Minibinder design against an oligoketide cyclase

The site on this oligoketide cyclase from Parvularculaceae posed a problem of mixed chemistry. Aromatic and aliphatic side chains from helices, strands and loops lay among charged groups, so a binder had to cover an uneven hydrophobic surface while leaving polar atoms with a partner or access to water. All structures and outcomes described here were computed predictions, and none came from an experiment.

Target sequence, possibly one domain of the protein: MGHHQERTFVPFTPTQMFDLVAAVEDYPRFIPWIEALRVKERKAEHLVADMIVKYTIFRESFRSRVALDRPNMAIDVDYIRGPLKSLSNHWRFEKEPNGCTIDFCIDFEFKNPLLQTVANQLIDKAFRRLSSAFTDEAHRRYQPIAATASKTA

Starting design, an 89-residue minibinder: DEEIKEAVKKVYEEVKEVKKEAKEEDPNPKKLLKIVEFLMDTVREGMFFMPFVEGDDDDEEAKALIKILNYLLKVLEAIKKYLEKKAKN

Backbone model:
Amino acid sequence: MGHHQERTFVPFTPTQMFDLVAAVEDYPRFIPWIEALRVKERKAEHLVADMIVKYTIFRESFRSRVALDRPNMAIDVDYIRGPLKSLSNHWRFEKEPNGCTIDFCIDFEFKNPLLQTVANQLIDKAFRRLSSAFTDEAHRRYQPIAATASKTA
Amino acid sequence: DEEIKEAVKKVYEEVKEVKKEAKEEDPNPKKLLKIVEFLMDTVREGMFFMPFVEGDDDDEEAKALIKILNYLLKVLEAIKKYLEKKAKN
């Protein structure tokens, strides 16, 4: 069983970050290894989507169930079909005076125990790159909340 | 990074052994099919993981490893079809 967790401050509101992560149909535009995403079912508090991951000649389809909890600023994703034995991730968006703390974690299990061992050693770097794609997109999409830190340079 | 290369090398050697065994007189194609299917899952897991670990746009090593894994997947698909024909019940 593998696990990665990180907390990251961003100068954007929790609502902005919730909306960014919840807009799964936009992912192919800013996550390089996501070729396409198609929503199969959409309801007020969840959606089901098929995601096509492509990297060079690797191409695989994932199916995910996304639980959207706007009152608590939380998004939970379970991948119900894909190449791994299991994969899920969890987003929490906590309000801060000048922005938002994103609490992101991911749990995963490989079918091959040798790959699980390798993945456990490298996973923090791997999933930090994924979470950074969202932070980078936020900076492209939104205006940062002004902070006193801009006076230090 | 060296850990990933060693894992891919180990998978490559396992595919070679299964290919060799499949071409010999094999009394149990159903057993070999289970091994082939597990190796195909292993290769898919490796290819899925590669972009997250090697994730640079310019990472030529990751691209080469993905090509090796895809070659192995195609070899395994061919072995699977051969064994399915022999294992028909």
């Amino acid at each position: 069983m593998g696990h990665h967790q990180e907390r990251t401050f961003v100068p954007f509101t929790p609502t902005q970050m919730f909306d960014l992560v919840a807009a799964v149909e936009d992912y192919p535009r800013f996550i390089p290894w996501i070729e396409a995403l198609r929503v199969k079912e959409r309801k007020a508090e969840h959606l089901v989507a098929d995601m096509i991951v492509k990297y060079t000649i690797f191409r695989e389809s994932f199916r995910s169930r996304v639980a959207l909890d706007r009152p608590n600023m939380a998004i939970d994703v379970d991948y119900i079909r894909g190449p791994l034995k299991s994969l899920s991730n969890h987003w929490r968006f906590e309000k801060e005076p000048n922005g938002c703390t994103i609490d992101f974690c991911i749990d995963f299990e490989f079918k091959n125990p040798l790959l699980q061992t390798v993945a456990n050693q490298l996973i923090d770097k791997a999933f930090r790159r994924l979470s950074s794609a969202f932070t980078d997109e936020a900076h492209r999409r939104y205006q940062p909340i002004a902070a006193t830190a801009s006076k230090t340079a | 990074d060296e850990e990933i290369k060693e894992a891919v090398k180990k998978v490559y050697e396992e595919v070679k052994e299964v290919k060799k065994e499949a071409k010999e007189e094999d009394p149990n194609p159903k057993k070999l099919l289970k091994i082939v299917e597990f190796l195909m899952d292993t290769v898919r897991e490796g290819m899925f993981f590669m972009p997250f670990v090697e994730g640079d746009d310019d990472d030529e090593e990751a691209k080469a490893l993905i090509k090796i894994l895809n070659y192995l997947l195609k070899v395994l698909e061919a072995i699977k079809k051969y064994l399915e024909k022999k294992a028909k019940n």

The starting design met the target mainly through its second helix, with the first and third helices on the flanks. Each variant was made from the best design so far, the incumbent, and compared with it. Substitution positions always refer to the binder.

The first variant combined E to M at position 3 with F to M at position 38, and was predicted to be deleterious. Binder E3, on the first helix, had only grazed target V118 and Q121, while F38, on the second, had rested against target K111 and N112. The variant could not be placed reliably on the target. Losing the rigid ring seemed the likelier cause, though the two changes were not separated.

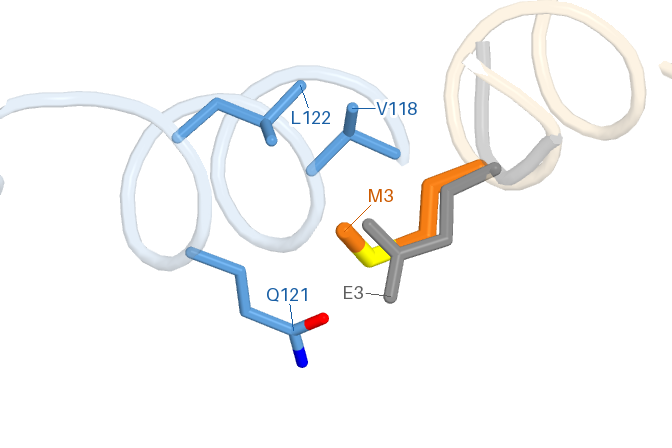
E to M at position 3 near target V118, Q121 and L122, with the old side chain in gray, the new one in orange and target residues in blue. Each close-up shows one of several predicted models, with close polar atoms joined by dashes; the description keeps to bonds found in a majority of the models.

With E to D at position 45, F to L at position 49 and F to N at position 52, predicted affinity fell steeply. Binder E45 had lain against target L84, F110 and K111 and hydrogen-bonded to the backbone of K111 and N112. Binder F49 had met target F110, A119 and I123, and F52 had met W33, A126 and F127. No dependable binding mode emerged. A shorter acid might have missed the backbone, and asparagine was a polar substitute in a hydrophobic spot.

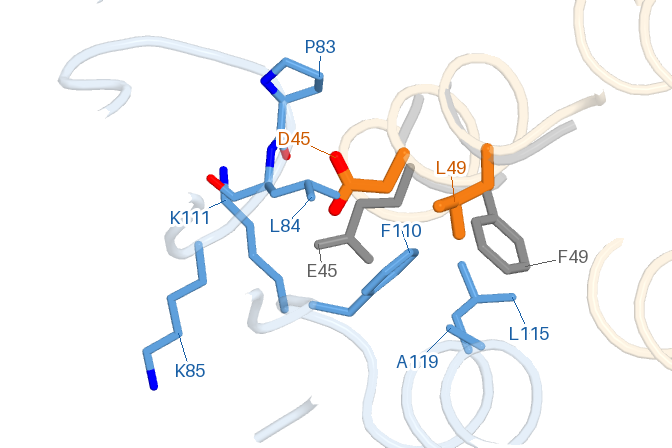
E to D at position 45 and F to L at position 49, laid onto the incumbent's pose near target L84, F110, K111 and A119.

The pairing of E to F at position 3 and R to Y at position 44 was predicted to be neutral. The new phenylalanine settled against target V118 and Q121. The tyrosine gave up arginine's salt bridge to target E60 and leaned on target F58 and P83 instead. Added nonpolar contact may have offset the lost charge pair, and the starting design remained the incumbent.

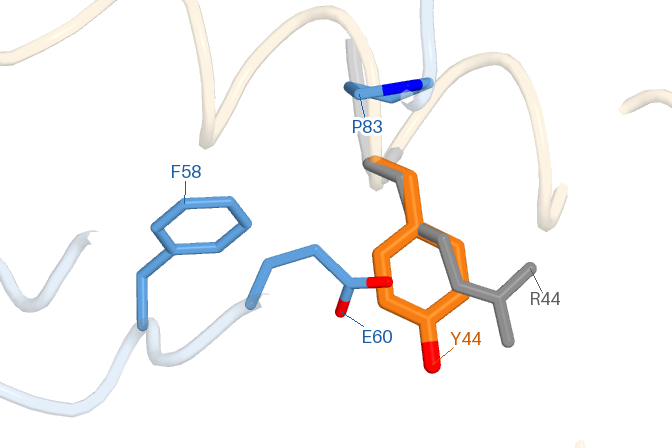
R to Y at position 44 beside target F58, E60 and P83.

E to N at position 45 with A to M at position 62 had a strongly negative predicted effect, and the model found no convincing complex. Asparagine was shorter than glutamate and uncharged, so it probably could not reproduce the hydrogen bonds to the target's K111 and N112 backbone. Methionine may also have crowded target Y55, which the third-helix alanine had just brushed.

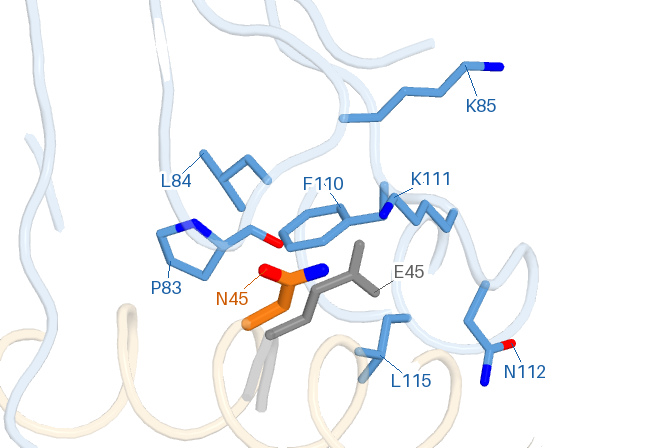
E to N at position 45 near target L84, F110, K111 and N112.

P to A at position 51 and F to V at position 52 were together predicted to be beneficial, and the variant became the incumbent. Alanine kept proline's contact with target Y55 and added F58. Valine retained target W33 and F127 but not A126. Nearby, binder F48 exchanged target P83 for target V53, binder D56 reached target P32, and binder D57 formed a salt bridge with target R129, while binder V53 left target L122. Restoring a backbone NH and trimming a bulky ring may have let the end of the second helix seat better.

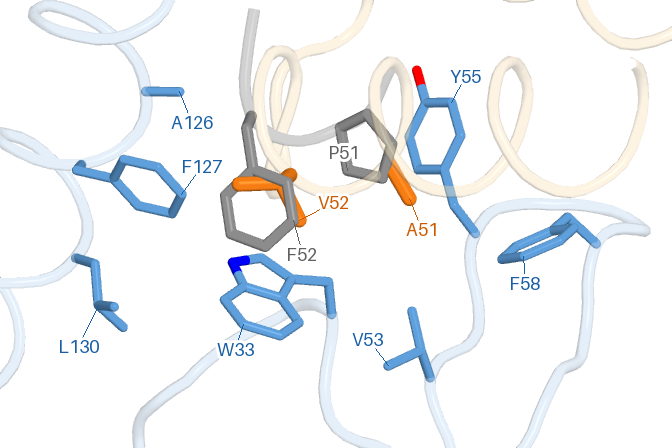
P to A at position 51 and F to V at position 52 among target W33, Y55, F58 and F127.

Predicted affinity dropped sharply with E to D at position 3 and F to M at position 38. In this incumbent, binder E3 had touched target V118 and hydrogen-bonded to Q121, and the shorter aspartate hardly reached either. Methionine made no lasting contact where the ring had covered target K111 and N112. Both variants carrying M38 had fared poorly, which suggested a role for the phenylalanine, although position 3 had changed each time too.

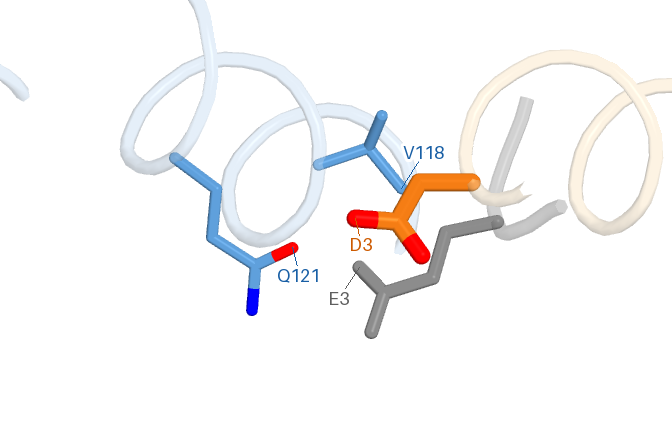
E to D at position 3 near target V118 and Q121.

The next variant carried D to E at position 41, R to Q at position 44 and E to D at position 45, and was predicted to be highly deleterious. It yielded no trustworthy placement. These chemically mild changes altered the residues that made salt bridges to target K111 and E60 and hydrogen bonds to the target backbone. Tyrosine had been tolerated at position 44, so the loss of that charge seemed an insufficient explanation, and side-chain length at 41 or 45 was more suspect.

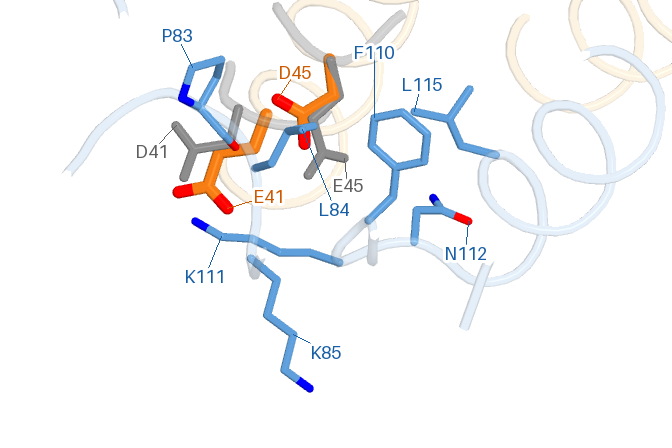
D to E at position 41 and E to D at position 45 near target F110, K111 and N112.

For F to I at position 48, F to I at position 49 and G to E at position 55, the predicted effect was positive, and all three were carried forward. Binder I48 kept target F58 and F62, trading target V53 and L84 for E60 and P83. Binder I49 kept target F110 and A119, trading L122 for L115 and V118. In the loop after the second helix, glycine had made only glancing contacts, whereas glutamate lay along target K125 and R129 and formed a salt bridge with K125. The binder's backbone hydrogen bonds to R129 were lost. Compact branched side chains may have fitted the hydrophobic surface better, but the new charge pair could equally have supplied the gain.

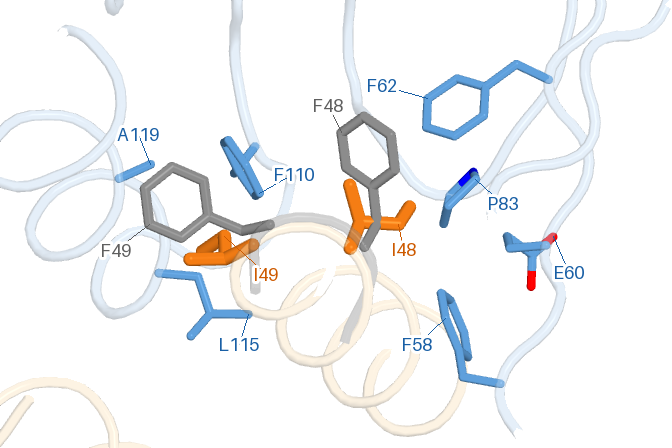
F to I at positions 48 and 49 against target F58, F62, F110 and L115.

Combining V to G at position 18, M to I at position 50 and D to P at position 57 lowered predicted affinity. None of the original residues had been in steady contact with the target. Isoleucine now reached target Y55 and proline skimmed it, but binder A7 and K10 lost target L114, and binder T42 lost L115. Glycine, a poor helix former, may have loosened the first helix without touching the target itself.

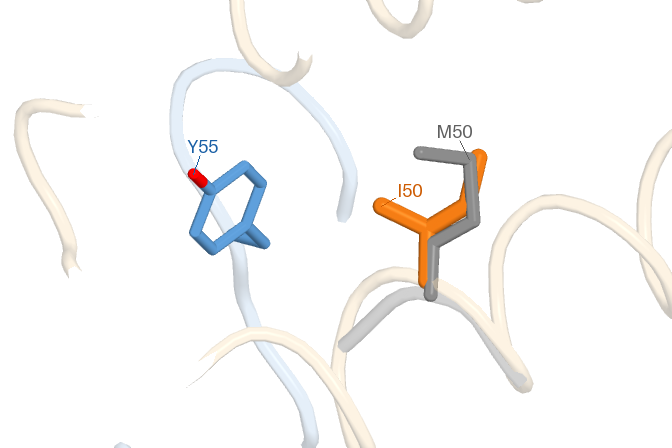
M to I at position 50 beside target Y55.

P to V at position 27 and K to R at position 80 left predicted affinity essentially unchanged, and neither was kept. These loop and third-helix positions stayed clear of the target before and after. Elsewhere, binder I66 gained target I57 and binder R44 lost its packing against target E60, with no evident net consequence.

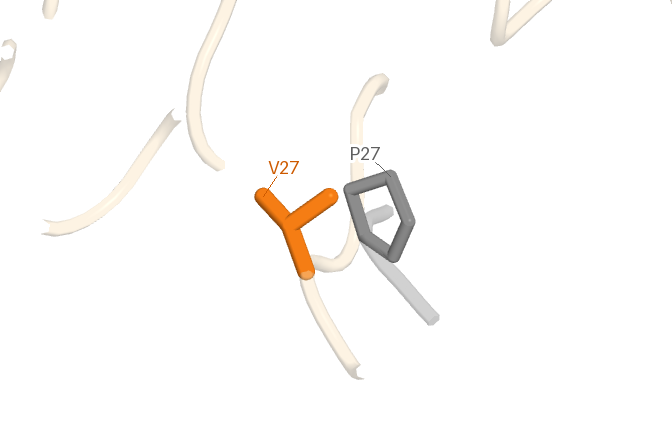
P to V at position 27, with no target residue close enough to be drawn.

R to K at position 44 with D to P at position 57 was predicted to be neutral, so the incumbent stood. Lysine preserved the salt bridge to target E60 and the contact with P83, and also touched F58, while proline stayed off the target. Either basic residue apparently served here. The tolerated proline also made it a less likely cause of the earlier decline with G18.

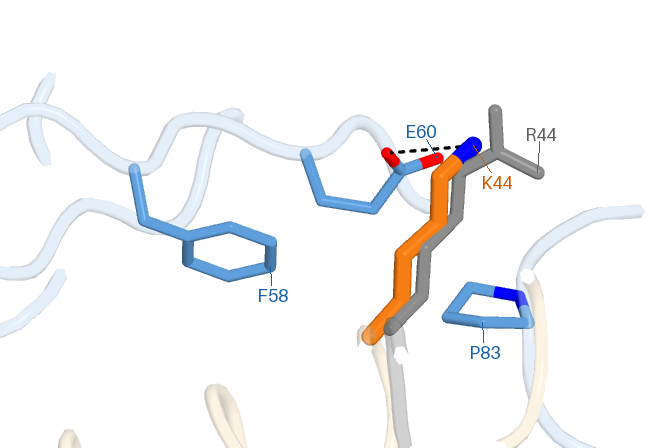
R to K at position 44 near target F58, E60 and P83.

The predicted effect of M to L at position 47, I to L at position 49 and E to S at position 55 was negative. Binder L47 met target F58 as methionine had. Binder L49 held target F110, V118 and A119 but lost L115, and serine kept target R129 while losing K125 and its salt bridge. Those losses made branching at 49 and charge at 55 the more plausible explanations.

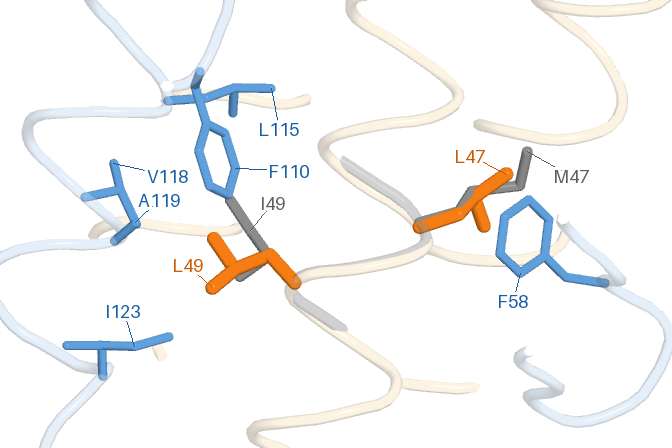
M to L at position 47 and I to L at position 49 near target F58, F110, L115 and V118.

Predicted affinity rose with E to Q at position 14 and T to S at position 42, giving a new incumbent. Position 14, on the first helix, had no stable target contact with either residue. Serine kept threonine's hydrogen bond to target N112 but no longer touched L115, which binder E45 now contacted. Binder I4 shifted from target L122 to V118, and the backbone of binder E54 regained its hydrogen bond to target R129. Removing a methyl group may have allowed closer seating, although an indirect effect of Q14 could not be excluded.

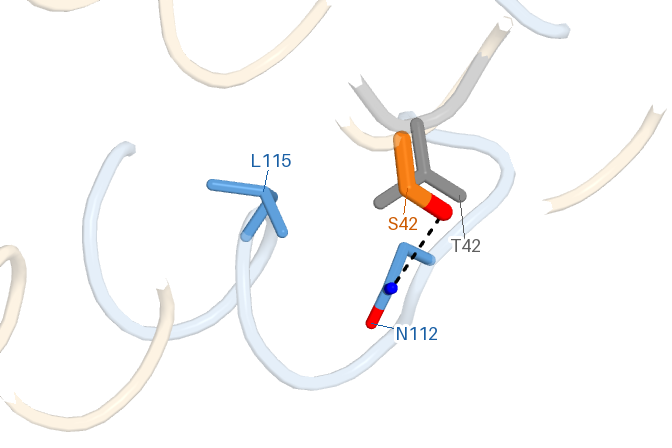
T to S at position 42 beside target N112 and L115.

M to I at position 50 with E to N at position 54 was predicted to be beneficial, and both substitutions were retained. Isoleucine lay against target Y55, where methionine had made no consistent contact. Asparagine also met Y55, as glutamate had, but without the backbone hydrogen bond to target R129. Binder E55 and D56 both gained target P32. Fuller coverage of the tyrosine ring was a plausible reason. Since I50 had also appeared in the deleterious G18 variant, either its benefit had been masked there or it depended on context, or N54 supplied the gain.

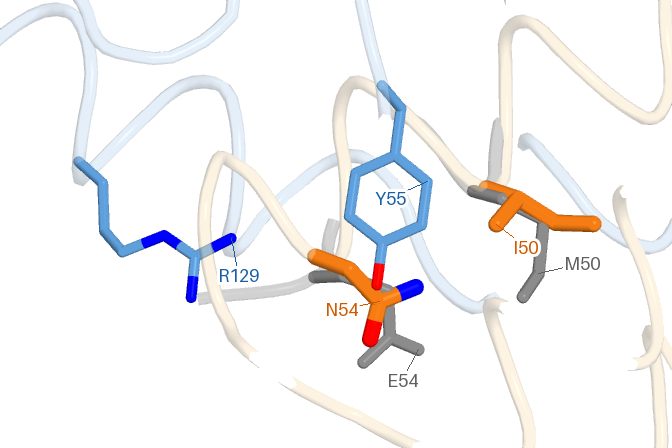
M to I at position 50 and E to N at position 54 near target Y55 and R129.

A large fall in predicted affinity followed E to T at position 45, M to F at position 47 and A to D at position 51. The variant had no well-defined position on the target. Threonine probably lacked glutamate's reach to the target backbone, phenylalanine added bulk beside target F58, and aspartate put a charge where alanine had nestled against target Y55 and F58. Any of these could have been enough.

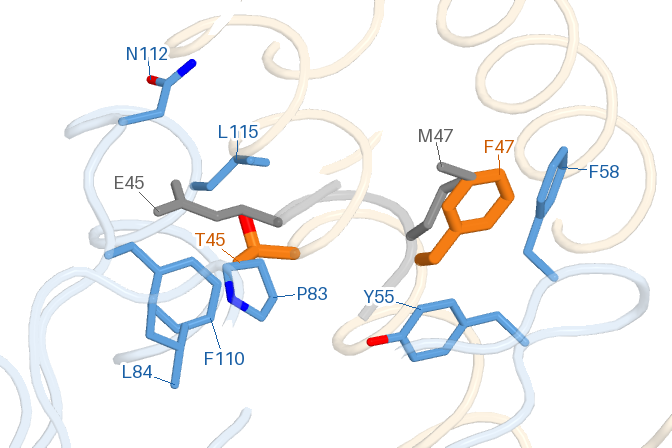
E to T at position 45 and M to F at position 47 near target F58, L84, F110 and N112.

S to K at position 42 and N to D at position 54 were predicted to be severely deleterious, and no credible complex was obtained. Lysine replaced the small hydroxyl residue that bonded to target N112 with a long cation, near the target's own K111. That seemed the likelier problem, because position 54, against target Y55, had carried an acid in earlier incumbents.

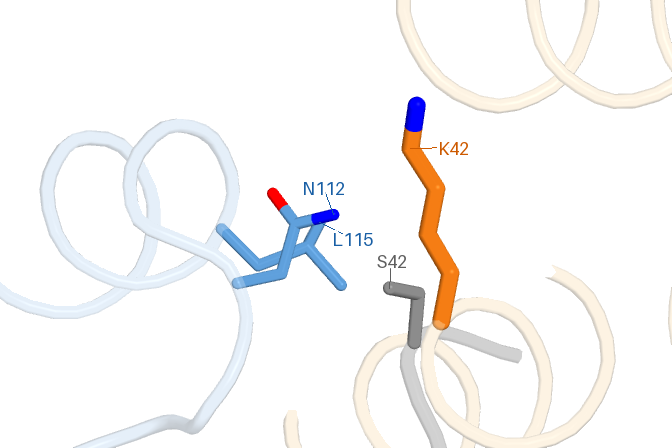
S to K at position 42 near target N112 and L115.

R to K at position 44 and D to P at position 57, applied to this later incumbent, made no appreciable predicted difference and were not adopted. Lysine again paired with target E60 and touched P83. Proline lost the backbone hydrogen bond that binder D57 had made to target Y55, and the binder loop withdrew from target P32. Those peripheral contacts appeared dispensable.

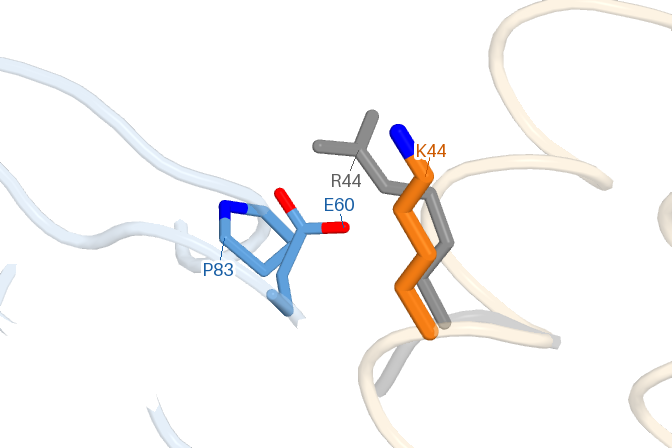
R to K at position 44 beside target E60 and P83.

With G to H at position 46 and I to M at position 66, the predicted effect was strongly negative. Histidine pressed on target L115, which glycine had scarcely touched, while binder E45 lost L115 and binder I4 and I49 lost target V118. On the third helix, methionine kept target Y55 and F58 but lost I57. The pattern suggested that histidine wedged the binder away from the target helix, though M66 may have contributed.

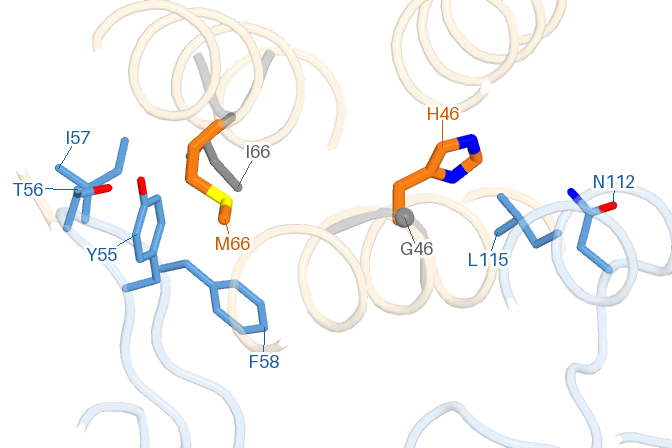
G to H at position 46 and I to M at position 66 near target Y55, I57, F58 and L115.

The best design overall was the incumbent established by I50 and N54, which also carried Q14, S42, I48, I49, A51, V52 and E55. Its predicted affinity was far higher than that of the starting design, and its interface was modelled with confidence. In this complex, the salt bridge from binder E55 went to target R129.

Final design: DEEIKEAVKKVYEQVKEVKKEAKEEDPNPKKLLKIVEFLMDSVREGMIIIAVVNEDDDDEEAKALIKILNYLLKVLEAIKKYLEKKAKN

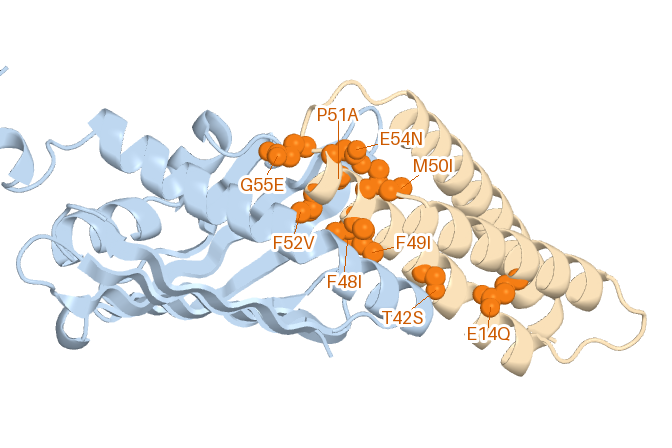
The whole final complex, with the target in pale blue, the binder in pale orange and the side chains that differ from the start as orange spheres.

The predictions favored a binder whose second helix presented compact hydrophobic side chains: I48 toward target F58 and F62, I49 toward F110, L115 and V118, I50 and A51 toward Y55, and V52 toward W33. Binder M47 and I66 added coverage of target F58. At the target's K111 and N112 loop, the favored binder residues were an aromatic ring at 38, aspartate at 41, a small hydroxyl at 42 and glutamate at 45. Every variant that replaced E45 with something shorter was predicted to be far worse. An acid at binder position 55 suited the target's K125 and R129, while position 44 tolerated arginine, lysine or tyrosine.

The predictions argued against shortening E45, replacing F38 with methionine, adding bulk at 42 or 46, putting polar or charged groups at 51 or 52, and introducing glycine into the first helix. Because every variant carried several substitutions, these preferences remained inferences from combinations, with the most consistent evidence at position 45.